The target is a DUF1990 family protein from Canibacter zhoujuaniae, possibly a single domain of it. The site is a helical stretch and the loop leading into it, and the binder is a 90-residue minibinder.

Target sequence: MSGVEQAARRDSFQPARLSYIEVGVSQAPDLLQFPPNDAVPFFEQVQIGLGVDRFNSALEQLMTWEAHRAAGYVVTEESAGESPSVRDGEAVYSAQGESFLRRGARVLLTPDDNNSARRFEVVRVLEGAQLEQLEQERQVVERGGMILGTADEGDTTGEVALSVELREDETVWALTRGFWHVHATGFLGLGKQQTADRATTALKRVLKTLQPTGE

Starting binder: MKFKDFYDRVVASGLSEEEQLRILADFFYEALDEFRERIRNSSLPLADEALAFIDQVEAEYDNDGAHDLDLAAVYFGLLDEIQDYLDKNI

This is the structural model for those sequences.
């Protein structure tokens, strides 16, 4: 029975099946000018408050899927996997003791409306200390977030970064950046942008949940 | 005039969301009916397919855009796309 035991271990390490090929391109500095072929790029940001405490609170909500749940999603973790991307000593935890999401996690996001559930993989965790060209241009002091890649077939596939950042002027922002391949065939290409904009609007709703609740 | 500009004026109006959604819906359905009339009175080679697309857009709008201001914005942008297509081809 050793073969069955080994097959079971290999099954728990099955490679992620992403439904797009341009992995990591959501972070390319020139994405908006030079998106993947036939893809619709996007970048949205919203100010969600001031100060490091707002930043830390929003980051916890984002990295524990609470922002998605607050936007009406049921978050079903299909695999936390045996991902090597985060060690306990390097993991970040919420005030409630929940560990942050990790690279390689696979989730099913089920919206609270008529839209279909969609499957994603966490391609990368955006670490708070590493600032790249785009963050330097926005004068970012600290950031955190994740990159999600679509892992199912659907009307859209692509890559989505969701992040929060604290800037030098003490403002705190939530951001989404990425691209969509649109697979729905409208009449002579009409509706491609609309389909992409619907998907992006759903992301903006997640970001808006990171605003404070009117104290 | 752009349909998205009309949307922007309605949401900036100070009216309640319920009133905004009602005004937007009335205008949206009227715009779709005007598009249907233009297509039916045209010599477009794919007129039947264009009419089917308009019907699909209406059904989708009925399902969510009529009830949600953020989604309504997306649909009003689509009206601009349809208008541009018809202006170019009719």
């Amino acid at each position: 029975m050793s073969g069955v035991e080994q097959a079971a271990r290999r099954d728990s390490f099955q490679p992620a099946r992403l439904s797009y090929i341009e992995v990591g391109v959501s972070q390319a500095p020139d994405l908006l000018q030079f998106p993947p072929n036939d893809a619709v790029p996007f970048f949205e940001q919203v100010q969600i408050g001031l100060g490091v405490d707002r930043f830390n609170s929003a980051l916890e909500q984002l990295m524990t899927w609470e922002a998605h749940r607050a936007a009406g999603y049921v978050v079903t973790e299909e695999s936390a996997g045996e991902s090597p991307s985060v060690r306990d000593g390097e993991a970040v935890y919420s005030a409630q003791g929940e560990s942050f999401l990790r690279r390689g996690a696979r989730v099913l996001l089920t919206p609270d409306d008529n839209n279909s559930a969609r499957r994603f993989e966490v391609v990368r965790v955006l670490e708070g200390a590493q600032l790249e060209q785009l963050e330097q241009e926005r004068q970012v002091v600290e950031r955190g977030g994740m990159i999600l890649g679509t892992a199912d077939e659907g009307d859209t596939t692509g890559e989505v970064a969701l992040s929060v950042e604290l800037r030098e002027d003490e403002t705190v922002w939530a951001l989404t950046r990425g691209f969509w391949h649109v697979h729905a065939t409208g009449f002579l290409g009409l509706g491609k942008q609309q389909t992409a904009d619907r998907a992006t609007t759903a992301l903006k709703r997640v970001l808006k949940t990171l605003q404070p609740t009117g104290e | 005039m752009k349909f998205k500009d009309f949307y922007d004026r309605v949401v900036a109006s100070g009216l309640s969301e319920e009133e905004q959604l009602r005004i937007l819906a009335d205008f949206f359905y009227e715009a779709l009916d005007e598009f249907r009339e233009r297509i039916r009175n045209s010599s477009l080679p794919l007129a039947d397919e264009a009419l089917a697309f308009i019907d699909q857009v209406e059904a989708e709008y009925d399902n969510d855009g009529a009830h949600d201001l953020d989604l309504a914005a997306v649909y009003f942008g689509l009206l601009d796309e349809i208008q541009d297509y018809l202006d170019k081809n009719i």

At the outset, the binder's third and fourth helices and neighboring loops meet a greasy patch, formed by the target's Phe187, Leu188 and Leu190, and a polar stretch that includes its Gln194, Asp197, Arg198 and Arg205. Every residue named here with a number above 100 belongs to the target, and the rest belong to the binder. All structures are computed rather than measured, so each effect on binding is a prediction.

In the first round, does V74I push predicted affinity up or down? Neither direction, it seems. Val74, in the binder's fourth helix, rests against the target's Gln194 and Asp197. Isoleucine does the same and also reaches Arg198, but the extra carbon brings no clear benefit, and the starting design stays.

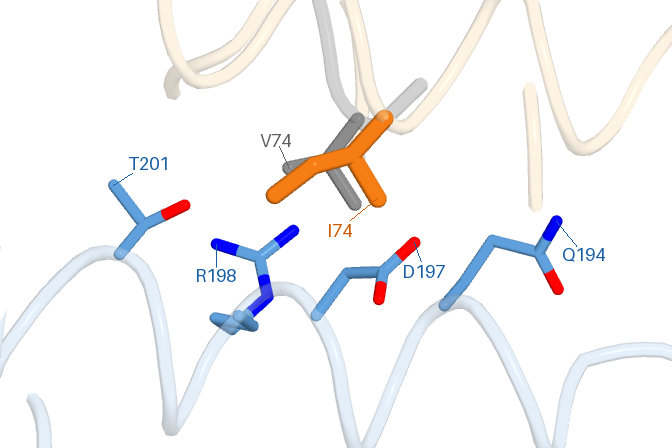
V74I near the target's Gln194, Asp197, Arg198 and Thr201, with the old side chain gray, the new one orange and target residues blue. These views use one predicted model apiece and draw its polar contacts as dashes; some don't hold up in repeat predictions, and the text doesn't count them.

Does E49D help or hurt? Neither, by the prediction. Glu49, in the third helix, lies against the target's Phe187, and the shorter aspartate keeps both that contact and the charge. Glu49 is retained.

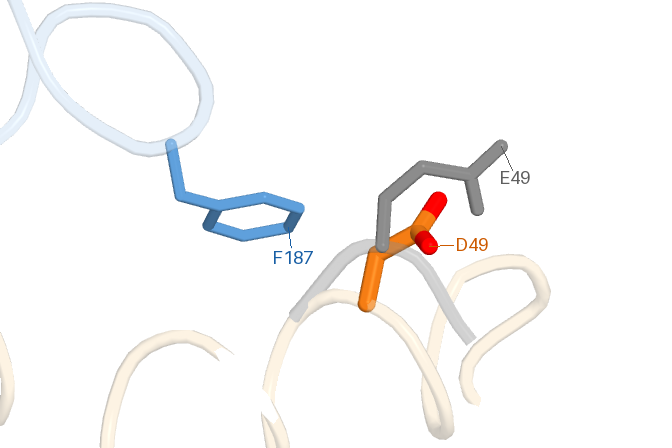
E49D beside the target's Phe187.

If A50V/F53L were adopted, would it be worth keeping? No, predicted binding declines sharply. In the third helix, Ala50 touches the target's Phe187, while Phe53 covers Gly186, Phe187 and Leu190. After the change the binder cannot be placed reliably, so its new contacts are unknown. Losing the flat ring may matter, as may putting valine in a helix, since side chains branched at the beta carbon tend to fit helices poorly.

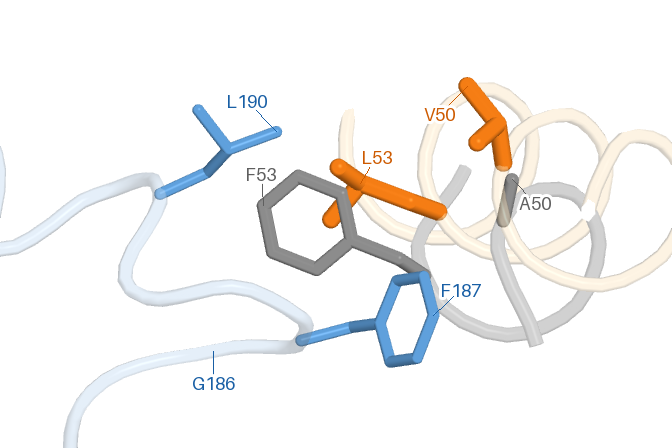
F53L and A50V with the target's Gly186, Phe187 and Leu190.

Which way would you expect L71Y to move affinity? Up, by a large predicted margin. Leu71, in the fourth helix, only grazes the target's Arg198 and Thr201, whereas tyrosine settles against both and against Arg205. An aromatic ring suits the long stems and flat charged ends of arginines, which plausibly explains the gain. The binder's Glu60 also picks up a hydrogen bond to Gln194. This becomes the best design so far, and the next round builds on it.

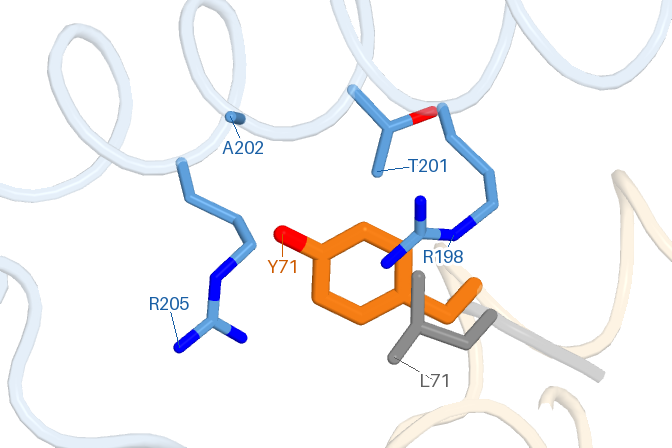
L71Y among the target's Arg198, Thr201, Ala202 and Arg205.

Does Q56N/Y75L help or hurt? It hurts predicted binding. Position 56, in the third helix, has no lasting contact with the target either way. Tyr75, in the fourth, leans on Arg198 and hydrogen-bonds to it, while leucine lies against Gln194 instead. Phe53 also slips off Gly186. Losing the hold on the arginine may be the cost, though Q56N could contribute, and neither substitution is kept.

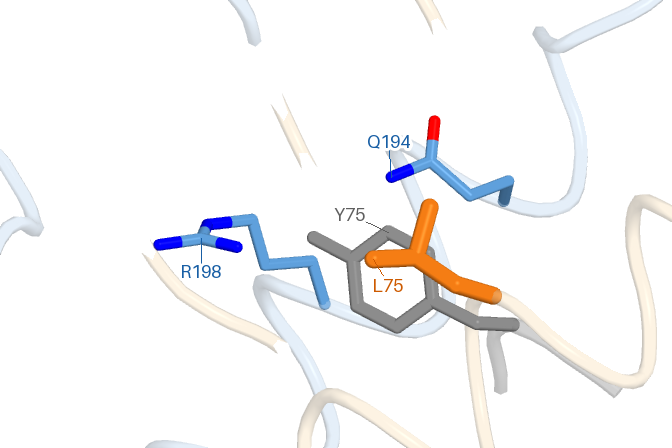
Y75L near the target's Gln194 and Arg198.

Would A50T/L78I be worth adopting? No, modeled binding falls steeply. Thr50 still touches the target's Phe187, and Ile78, in the fourth helix, meets Gln194 as leucine did, so the contacts do not explain the drop. Both new residues are beta-branched and might strain their helices.

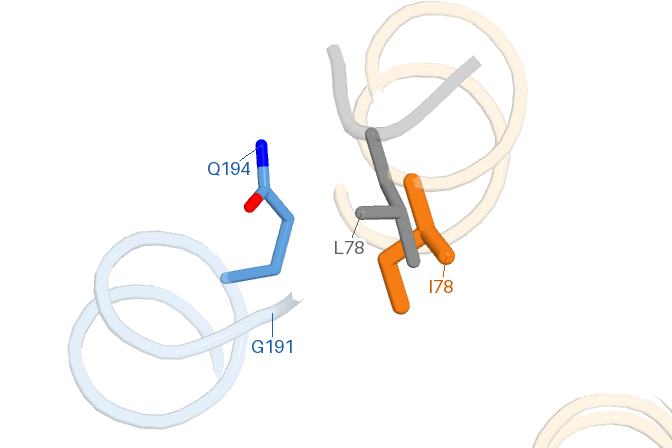
L78I near the target's Gly191 and Gln194.

Does D70E raise or lower predicted affinity? It seems to do neither. Asp70, in the fourth helix, forms a salt bridge with the target's Lys208. The longer glutamate keeps it, nestles against that lysine and bridges to Lys204 too, while the binder's Asn63 meets Asp113. Pairing flexible surface charges may yield little once the cost of displacing water is paid. Asp70 stays.

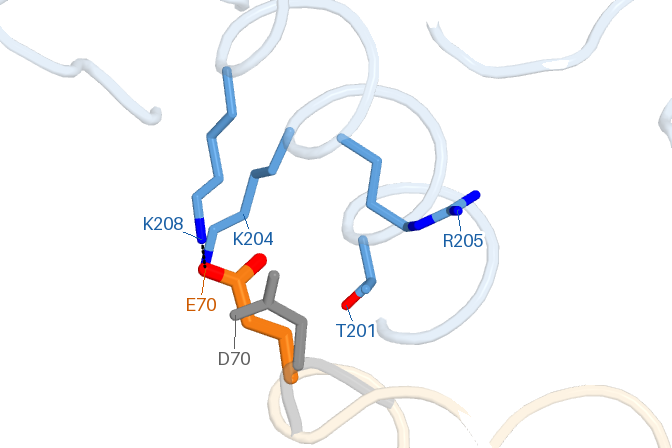
D70E with the target's Thr201, Lys204, Arg205 and Lys208.

Is L46F a help or a hindrance? Neither, in the model. From a binder loop, Leu46 touches the target's Phe187 and Leu188. Phenylalanine meets only Phe187, so the larger ring finds no additional surface and is not adopted.

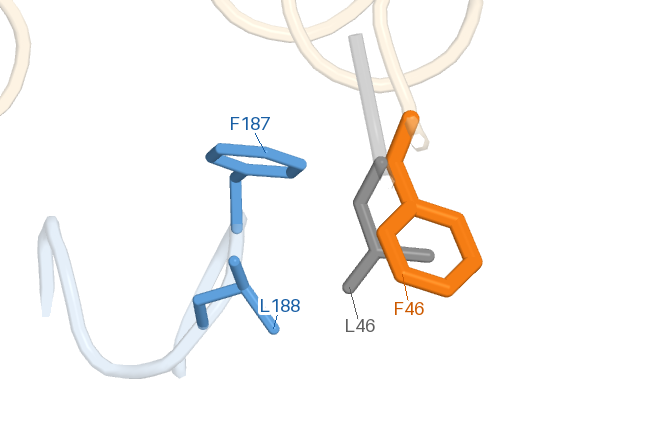
L46F beside the target's Phe187 and Leu188.

Would D68Q be worth keeping? Not especially; predicted binding barely changes. Asp68, in the loop before the fourth helix, trades its salt bridge with the target's Arg205 for a hydrogen bond from glutamine. Asp70 leaves Lys208 to pair with Arg205 and lie against it and Thr201, and Glu60 loses its bond to Gln194. The neighboring acid appears to cover for the missing charge.

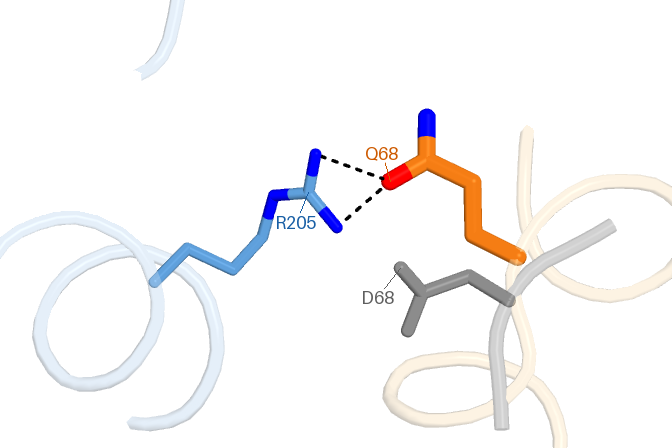
D68Q beside the target's Arg205.

What is your guess for E60R/Y75W, affinity up or down? The prediction shows no real shift. Arg60, in the third helix, gives up the hydrogen bond to the target's Gln194, and Trp75 merely brushes Gln194 and Arg198. Leu46 also leaves Leu188. Meanwhile the binder's Glu81 meets Gln193 and hydrogen-bonds to the backbone of Gly191 and Gln194, perhaps offsetting the losses. The best design so far still carries only L71Y.

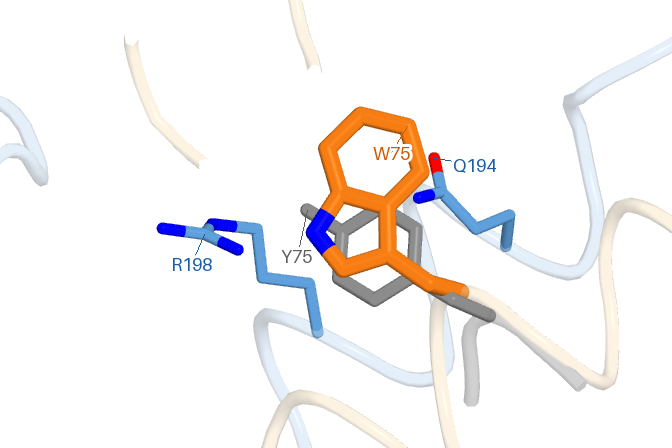
Y75W near the target's Gln194 and Arg198.

Does A50I/V74Q help or hurt? It hurts badly, according to the prediction. Ile50 remains on the target's Phe187. Gln74 keeps Asp197 but moves from Gln194 to Arg198 and hydrogen-bonds to Thr201, which Tyr71 no longer touches. Glu81 gains a bond to the Gly191 backbone, but Leu46 loses Leu188 and Glu60 loses Gln194. Glutamine may be crowding the tyrosine, and position 50 is again beta-branched, so either substitution could be responsible.

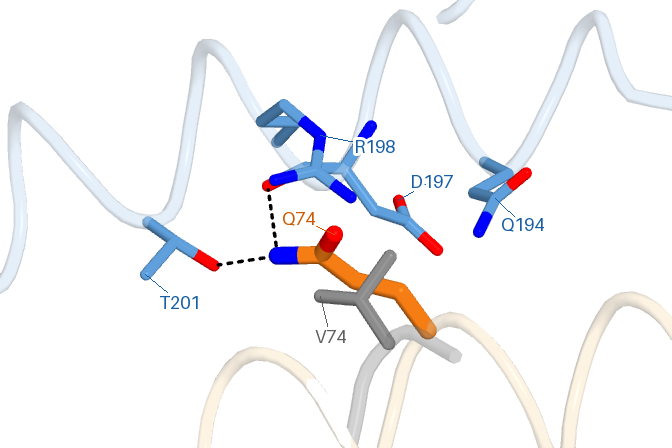
V74Q among the target's Gln194, Asp197, Arg198 and Thr201.

If F53N/Y85E were made, should it stay? No, computed binding weakens greatly. Phe53 and the fourth helix's Tyr85 both cover the target's greasy patch. Asn53 offers only a hydrogen bond to the Phe187 backbone, and Glu85 touches Phe187 and Leu188 but not Leu190. Leu46 and Glu49 come away from the patch too. New contacts from Val57 to Gly189, Leu78 to Leu190 and Glu81 to Gln194 do not compensate. Smaller polar groups are probably poor cover for this surface.

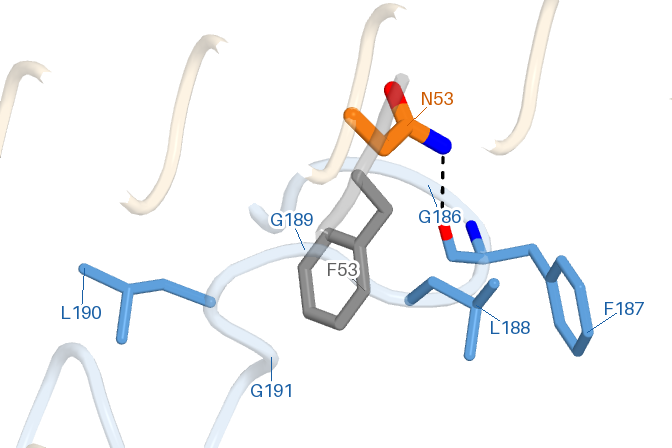
F53N beside the target's stretch from Gly186 to Gly191.

Does I82V/Y85F send predicted affinity up or down? Neither, apparently. In the fourth helix, Ile82 has no consistent target contact, and valine just skims Leu190. Phe85 covers Phe187, Leu188 and Leu190 as tyrosine did, suggesting that the hydroxyl is dispensable. The pair is not carried forward.

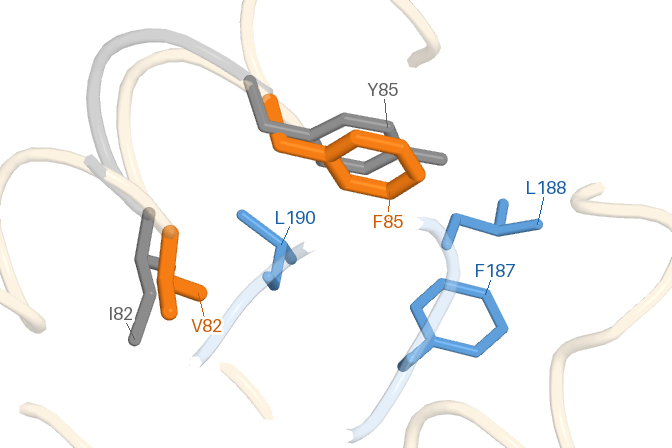
Y85F and I82V with the target's Phe187, Leu188 and Leu190.

Does L46K/E60Q help or hurt? It helps predicted binding. Lys46 stays on the target's Phe187, presumably through its carbon stem, but lets go of Leu188. Gln60 hydrogen-bonds to Gln194 as glutamate did. The contacts offer no clear explanation. Making this acidic binder less negative might help, but neither substitution is tested alone. Both join L71Y in the best design so far.

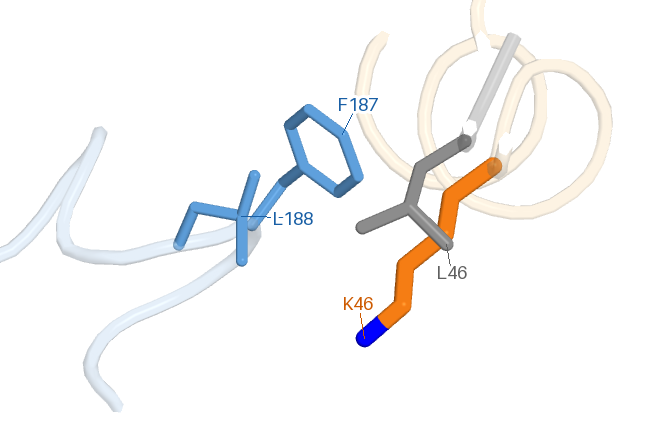
L46K beside the target's Phe187 and Leu188.

Would A50L/E81L be worth keeping? Yes, predicted binding improves. Leu50 lies against the target's Phe187, offering more nonpolar surface than alanine without the beta branch of valine, threonine or isoleucine. In the fourth helix, Glu81 had only glancing contact with Leu190, Gly191 and Gln193, and leucine grazes just Leu190, removing a charge from the edge of the greasy patch. Either change could account for the gain, which comes even though Tyr75 no longer leans on Arg198. Both are carried forward.

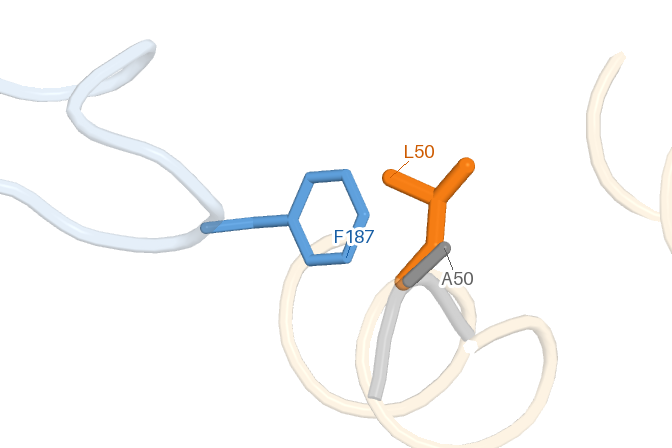
A50L beside the target's Phe187.

Would you expect F53H to strengthen or weaken binding? The prediction moves in neither direction. Phe53 now spans the target's Gly186, Phe187, Leu190 and Gly191. Histidine keeps Gly186 and Phe187 and adds a hydrogen bond to the Phe187 backbone, while Gln60 comes to rest on Arg198. A flat ring with a polar bond seems to make up for the reduced coverage, and Phe53 stays.

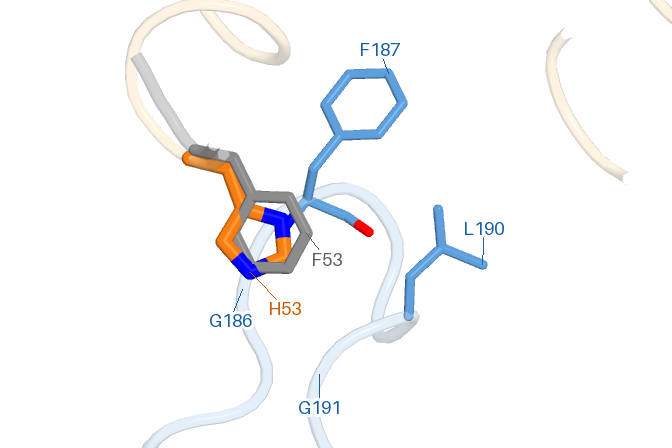
F53H with the target's Gly186, Phe187, Leu190 and Gly191.

The best design overall carries L46K/A50L/E60Q/L71Y/E81L. It is predicted to bind far better than the start, with a confidently modeled interface in which its Asn63 also meets the target's loop at Asp113, Asn114 and Asn115.

Final binder: MKFKDFYDRVVASGLSEEEQLRILADFFYEALDEFRERIRNSSLPKADELLAFIDQVEAQYDNDGAHDLDYAAVYFGLLDLIQDYLDKNI

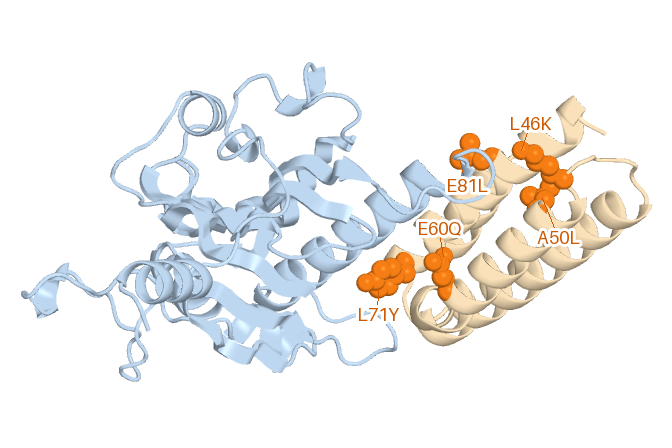
The whole final complex, with the target pale blue, the binder pale orange and side chains that differ from the start as orange spheres.

What, then, does this target want from a binder? The predictions most clearly favor tyrosine at binder position 71, against the target's Arg198, Thr201 and Arg205. Over the Phe187 patch they favor rings, phenylalanine or histidine at 53 and tyrosine or phenylalanine at 85. Leucines at 50 and 81 are favored as a pair, as are lysine at 46 and glutamine at 60.

Along the target's helix, the favored arrangement has valine or isoleucine at 74, tyrosine or perhaps tryptophan at 75, and leucine at 78. Acids at 64, 68 and 70 face Arg198, Arg205 and Lys208, though 68 tolerates glutamine and an extra salt bridge from 70 adds no clear predicted benefit.

The predictions argue against beta-branched residues at 50, loss of the rings at 53, 75 and 85, glutamine at 74 and isoleucine at 78. Each of these warnings comes from paired substitutions, so the individual culprits remain uncertain.